# Reshaping a helical minibinder against ribosomal protein S17

The starting design is a 74-residue minibinder that lays two helices across the strands of bacterial 30S ribosomal protein S17.

Target sequence: MSKKILQGEIVSLKQPRTAVIKVTARKTHSKYHKQYTVFRRYQARLPEGEWGLGDVVQITECRPLTRTMRWEVTGKVK

Starting design: QEVTEEEIIDLIEDTIVNIRTLIEVIRAFRAAREENGEDYSEEDLEEDLAIIAEILEFVIELIEELIELIEEYQ

Co-folded model of the target and the binder:
């Protein structure tokens, strides 16, 4: 069973051990070849470490920890 | 940790981007229907509507988050 992996920017660290991650998705309509961009925000569990607003991180899908948290931060890109 | 005005403004801006994307997509699908005419099938329409609905759900998600931030802002 493969887990989904996304990359995004930390936009909030206000909740304990939790980051809000802004993911920019560029989607293409296969038939019309139109590309469009949307933003989504995900709540992800933060492991111990140094994290800051603006950090670009990798989040990985996990078993739901809460009704709204199904992701965890598994790496720092920048 | 307190919600800031900057956080609220940033979320408003992201929501506006998603709304503009929705408008662009609707316009693109309308143009494609006009160009393809009789070749535009019921399956094409269902796919287009599903994409519109998906983007609309993303807009709703951000608006719900915005409401929560506004309620917590001091």

On the binder's first helix, N18 and T21 hydrogen-bond to the backbone of target F39 and T37, while F29 and A32 meet a loop at target Y32. The second helix covers target Y36 and V38, and acidic side chains on both helices pair with the target's lysines and arginines. All structures and binding effects here come from computation, with none measured experimentally.

## 1. What does E61L do on the second helix?

Binder E61 forms a salt bridge with target R40. With leucine there, predicted affinity decreases, and the binder cannot be placed reliably. A greasy side chain probably suits this charged neighborhood less than a polar one.

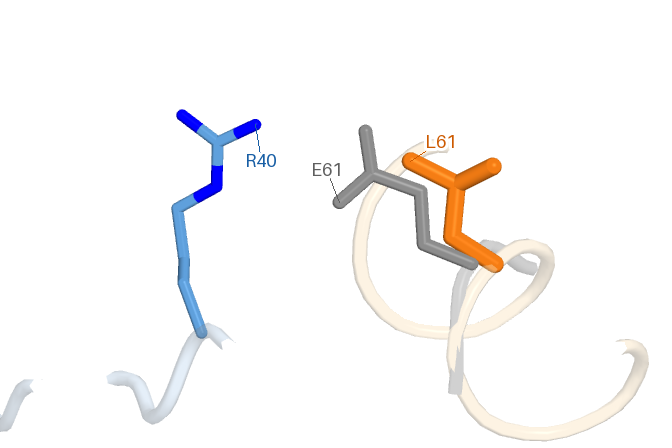
E61L overlaid on the earlier pose, with the old side chain in gray, the new one in orange and target R40 in blue. Throughout, dashed lines are the polar contacts of just the one model drawn; a bond that most other predictions lack is treated as absent in the text.

## 2. Does F58I make a difference?

Binder F58 rests against target V38 and R40. Predicted affinity holds about level, so the starting design remains the incumbent, the best so far. Isoleucine keeps only the R40 contact, suggesting that the ring is dispensable.

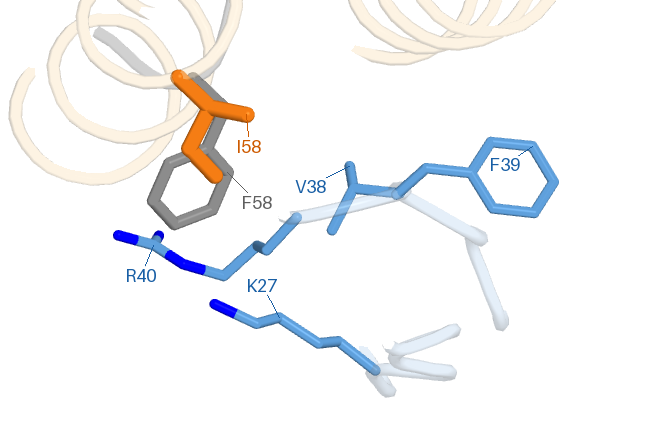
F58I beside target K27, V38, F39 and R40.

## 3. How does Q1Y/L11E/V25W fare?

Binder Q1 hydrogen-bonds to the backbone of target L13 and touches K14, while L11 and V25 meet target R41 and Y36, respectively. Predicted affinity falls sharply. No dependable pose emerges. Losing leucine's packing may contribute, but the replacements cannot be judged separately.

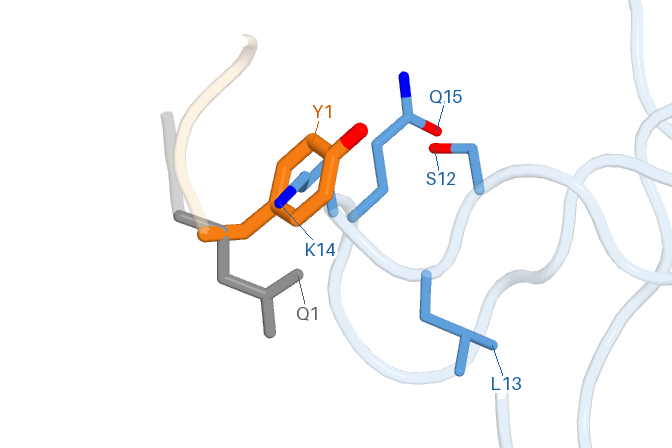
Q1Y overlaid on the earlier pose, near target S12, L13, K14 and Q15.

## 4. What comes of Q1H/A28F/A32Y/F58I?

Binder Q1 and F58 sit as before, A28 grazes target K34, and A32 touches target Y32. The set is predicted to boost binding and becomes the incumbent.

F28 lies against target Y32 and K34, the binder's new Y32 meets target Y32, and binder E24 gains a salt bridge to K34. I58 covers target V38 and R40, while H1 loses the backbone bond. Added aromatic surface around the loop plausibly helps, though no replacement can take sole credit.

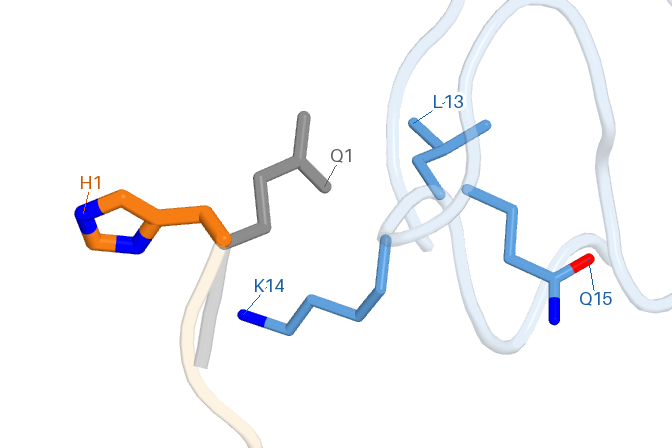
Q1H beside target L13, K14 and Q15.

## 5. What happens with N18R/D44N/E65L?

Binder N18 touches target V38 and bonds to the F39 backbone, while D44 and E65 pair with target K31 and R41. Predicted affinity decreases steeply, and the pose becomes uncertain. One possible cause is that arginine is too long to reproduce asparagine's backbone bond.

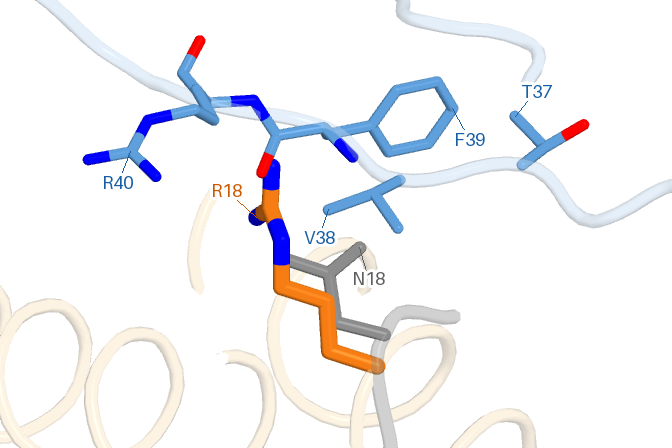
N18R overlaid on the earlier pose, with target T37, V38, F39 and R40.

## 6. Where does E24G/E47W/I51V lead?

Binder E24 pairs with target K34, E47 hydrogen-bonds to target S30, and I51 touches target Y36. Together the replacements are predicted to diminish binding. V51 keeps its contact, but G24 has no lasting partner and W47 only brushes target H29 and S30. Lost polar contacts, or glycine loosening the helix, could be responsible.

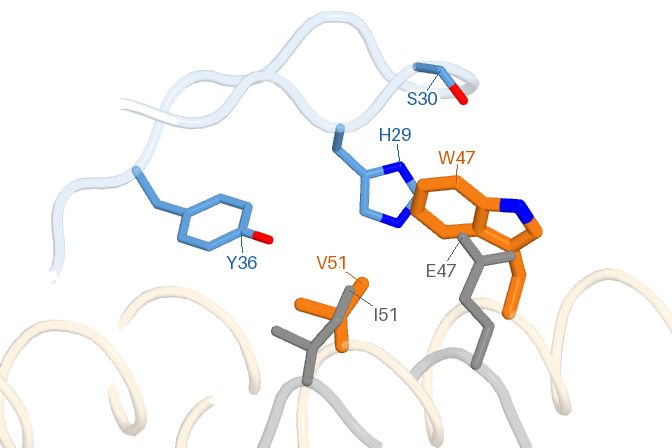
I51V and E47W near target H29, S30 and Y36.

## 7. What does L11N change?

Binder L11 leans on target R41. With this lone replacement, predicted affinity falls a long way, leaving no trustworthy pose. The hydrocarbon stretch of arginine probably needs a nonpolar neighbor, which asparagine cannot supply.

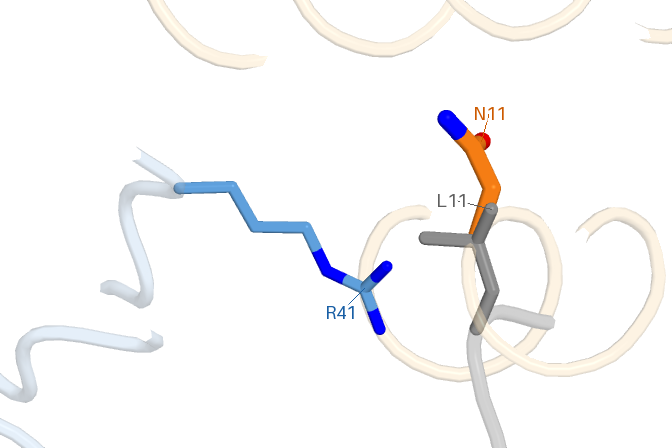
L11N beside target R41.

## 8. How does V25W behave alone?

Binder V25 touches target Y36. Predicted affinity rises, and W25 joins the incumbent. Its broad ring spans target H29, Y32, K34 and Y36, apparently outweighing the contacts that binder F29 and I51 lose with H29 and Y36. The loss in trial 3 therefore likely came from its companions, although the surrounding design has also changed.

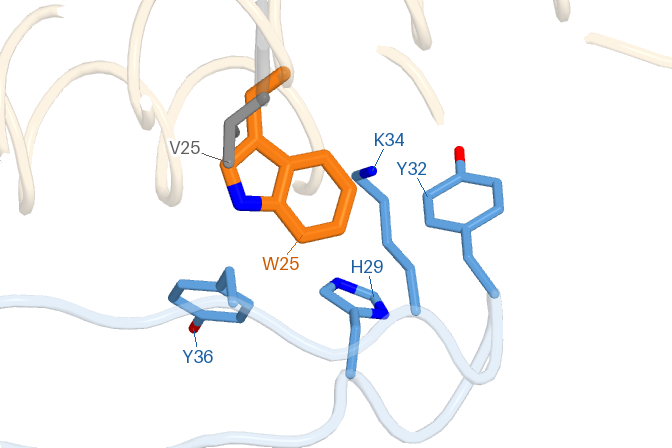
V25W among target H29, Y32, K34 and Y36.

## 9. What about V17W?

Binder V17 sits against target F39. Predicted affinity increases, so this replacement is kept too. W17 packs against target T37 and F39 and hydrogen-bonds to the T37 backbone, while target V38 trades binder I58 for I55. Tryptophan likely suits this strand by offering both a wide face and an NH donor.

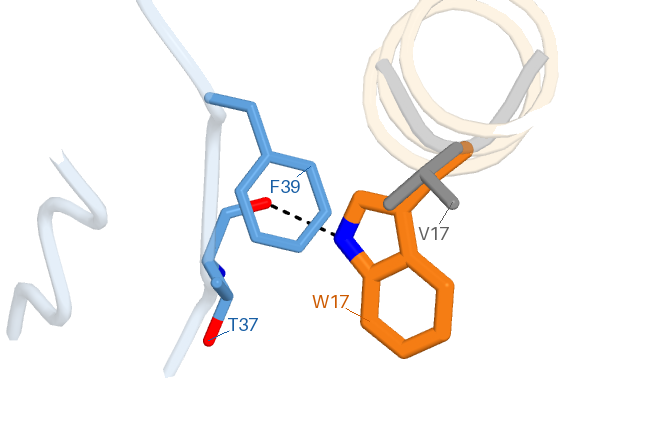
V17W with target T37 and F39.

## 10. How does L11M/W25M/F28Y compare?

Binder L11 meets target R41, W25 spans the patch from target H29 to Y36, and F28 touches target Y32 and K34. The combination is predicted to diminish binding greatly.

M11 and Y28 retain their partners, but M25 reaches only target K34 and Y36. Binder E65 also loses its salt bridge, though contacts form elsewhere with target H29 and K31. Giving up tryptophan's coverage is a plausible cause.

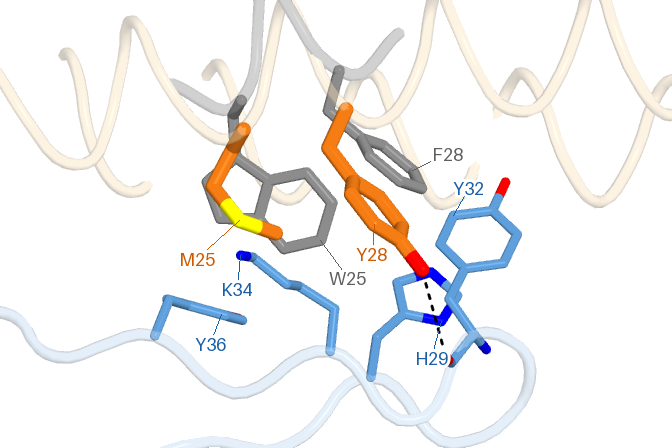
W25M and F28Y with target H29, Y32, K34 and Y36.

## 11. What follows from V3K/F28Y/L62M/E65I?

Binder V3 skims target K14, F28 lies on target Y32 and K34, and L62 and E65 engage target R41. Predicted affinity falls heavily. K3 and Y28 keep similar contacts, but M62 shifts to target F39, I65 offers R41 only packing, and binder D14 packs less against target K22. Disruption around R41 may matter, though a cost from Y28 cannot be excluded.

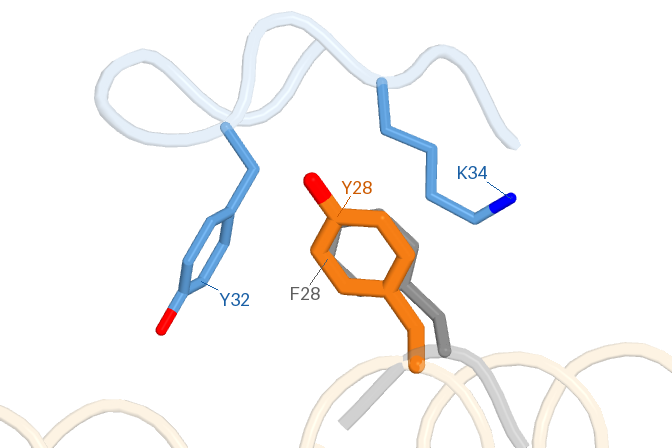
F28Y beside target Y32 and K34.

## 12. What is the effect of D14R/E65F/L69M?

Binder D14 bridges target K22 and R41 and touches F39. E65 also pairs with R41, and L69 just reaches target K14. Predicted affinity decreases drastically, with no clear placement for the binder. An arginine between positive target residues would be expected to repel them.

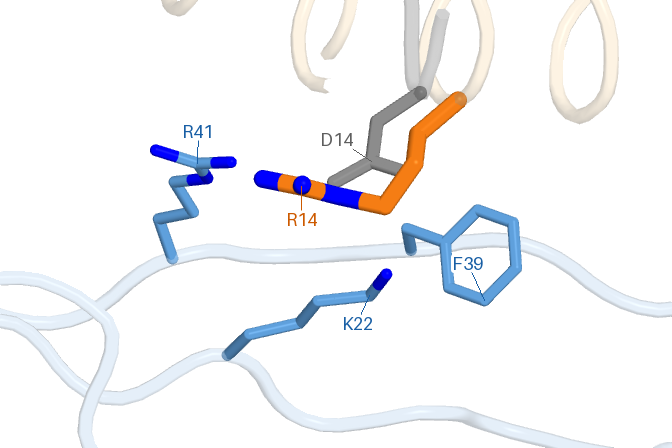
D14R overlaid on the earlier pose, with target K22, F39 and R41.

## 13. Does D10S matter?

Binder D10 makes only glancing contact with target R41. Predicted affinity is essentially unchanged, and the incumbent stays. Serine's contact is equally faint, suggesting a peripheral position.

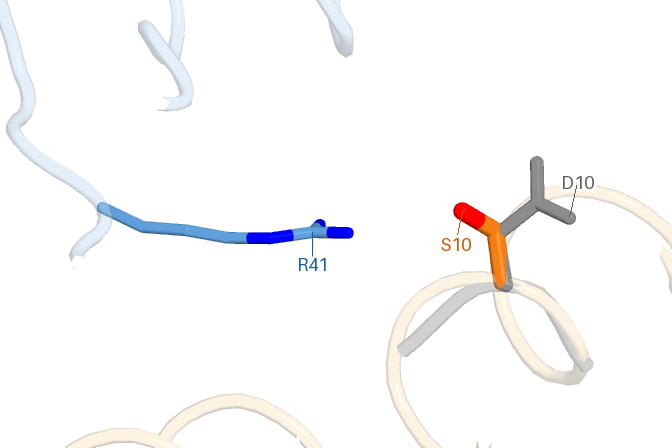
D10S near target R41.

## 14. How does D14H/N18F/I58Q play out?

Binder D14 pairs with target K22 and R41, N18 bonds to the target F39 backbone, and I58 touches target R40. These replacements are predicted to diminish binding severely. The modelled pose is unreliable, but histidine lacks the negative charge and phenylalanine's side chain cannot make the hydrogen bond, so both anchors are probably lost.

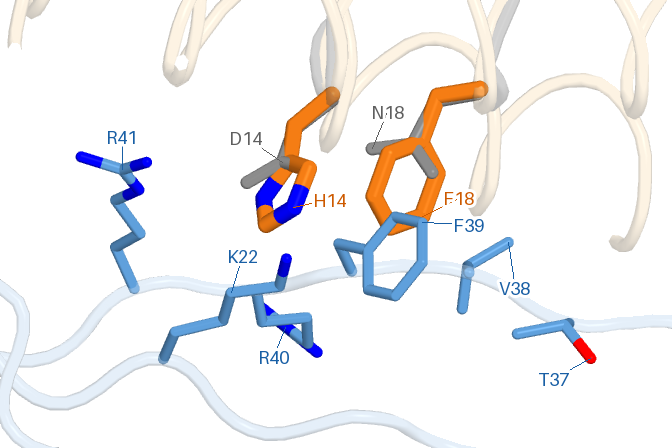
D14H and N18F overlaid on the earlier pose, with target K22 and T37 through R41.

## 15. What does I51V/E61D/E65Q bring?

Binder I51 now touches target H29, while E61 and E65 form salt bridges with target R40 and R41. Predicted affinity rises, making this the incumbent.

Q65 hydrogen-bonds to the R41 backbone, while V51 and D61 hardly reach the target. Binder I55 gains packing with target Y36, and I58 with target V38. The backbone bond and closer seating may together repay the lost salt bridges.

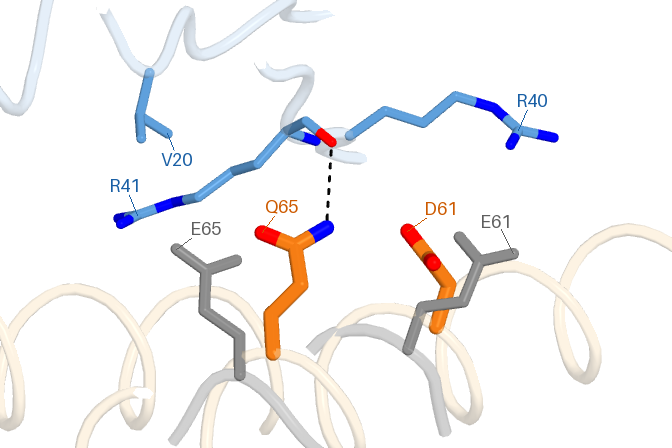
E65Q and E61D near target V20, R40 and R41.

## 16. What results from D14L/E54K/L62E/E72W?

Binder D14 pairs with target K22 and R41, E54 with target K27, and E72 with target K14, while L62 rests on R41. Predicted affinity falls steeply. L14 still packs, but these salt bridges vanish and E62 scarcely touches the target. New bridges from binder E6 and E7 apparently cannot compensate.

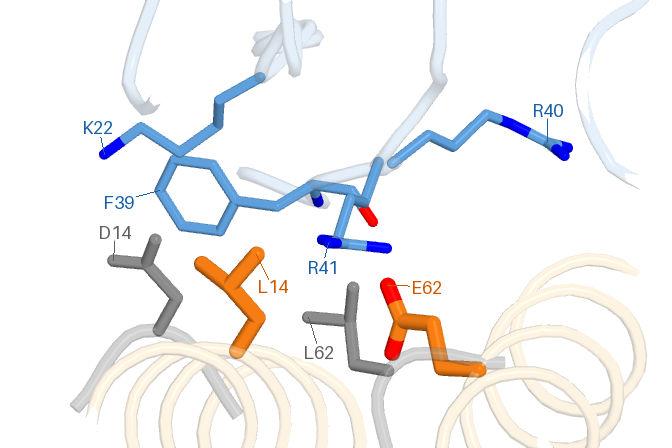
D14L and L62E with target K22, F39, R40 and R41.

## 17. Does E57L shift anything?

Binder E57 has no persistent target partner. Predicted affinity stays about the same, and the replacement is not kept. Leucine finds no partner either, which probably explains the indifference, although binder I55 loses contact with target Y36.

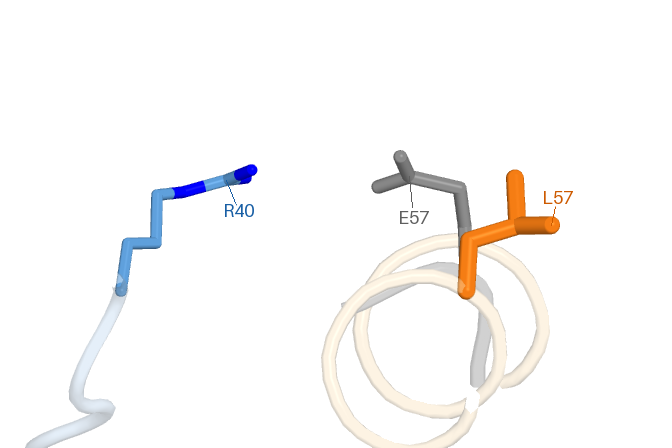
E57L with target R40.

## 18. How is F29W received?

Binder F29 lies against target Y32. Predicted affinity decreases sharply, and no convincing pose remains to explain why. Perhaps the larger ring crowds a patch already occupied by binder W25 and F28.

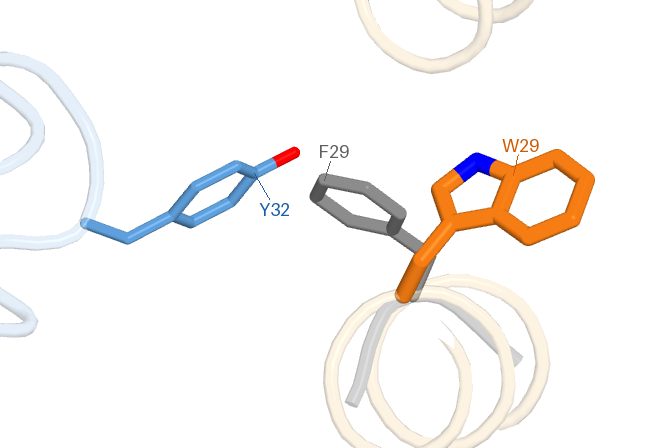
F29W overlaid on the earlier pose, beside target Y32.

## 19. What does E57D/I58V/L62I/E72D do?

Binder E57 has no steady partner, I58 covers target V38 and R40, L62 meets target R41, and E72 pairs with target K14. The set is predicted to diminish binding greatly. V58 loses V38, I62 merely brushes target F39, and neither aspartate holds a contact. Reach and branching seem to matter even when the chemistry is conserved.

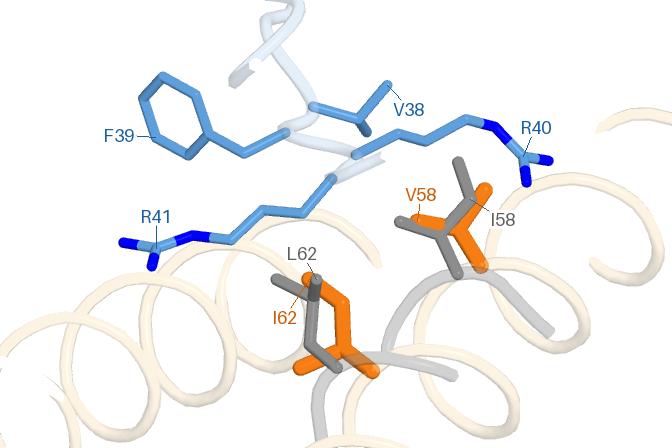
I58V and L62I near target V38, F39, R40 and R41.

## What this target wants

The best design is the incumbent from trial 15, carrying Q1H/V17W/V25W/A28F/A32Y/I51V/F58I/E61D/E65Q. Its predicted affinity is far above that of the starting design, and its interface is modelled with confidence.

Final design: HEVTEEEIIDLIEDTIWNIRTLIEWIRFFRAYREENGEDYSEEDLEEDLAVIAEILEIVIDLIEQLIELIEEYQ

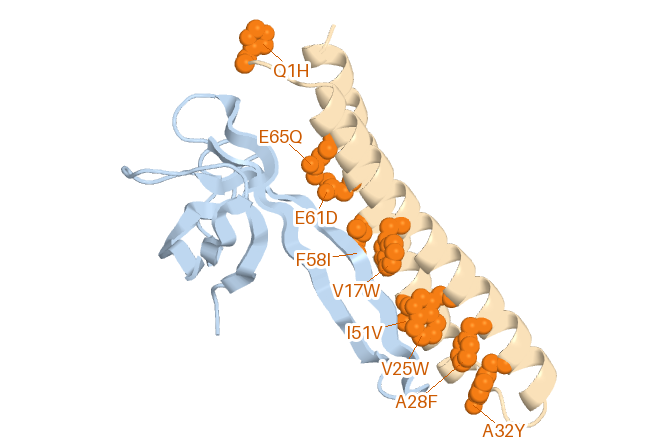
The final complex, with the target in pale blue, the binder in pale orange and side chains that differ from the start as orange spheres.

The predictions favor an aromatic face on the first helix. Binder W17, against target T37 and F39, and W25, across target H29, Y32, K34 and Y36, have the clearest support because each helps as a single replacement. Binder F28, F29 and Y32 complete the cluster around target Y32.

They also favor polar side chains that reach the target's backbone, as binder N18, T21 and Q65 do. The target's basic residues appear to want both charge and packing. Binder D14 pairs with target K22 and R41, and D44, E54 and E72 meet outlying lysines, while nonpolar L11, I58 and L62 rest against the arginines. Not every salt bridge is needed, since those from binder positions 61 and 65 are gone.

The predictions argue against a polar residue at binder position 11 and tryptophan at 29. Less directly, because the evidence comes from combined replacements, they discourage removing D14 or N18, replacing L62, making position 65 hydrophobic, or shortening I58 and E72.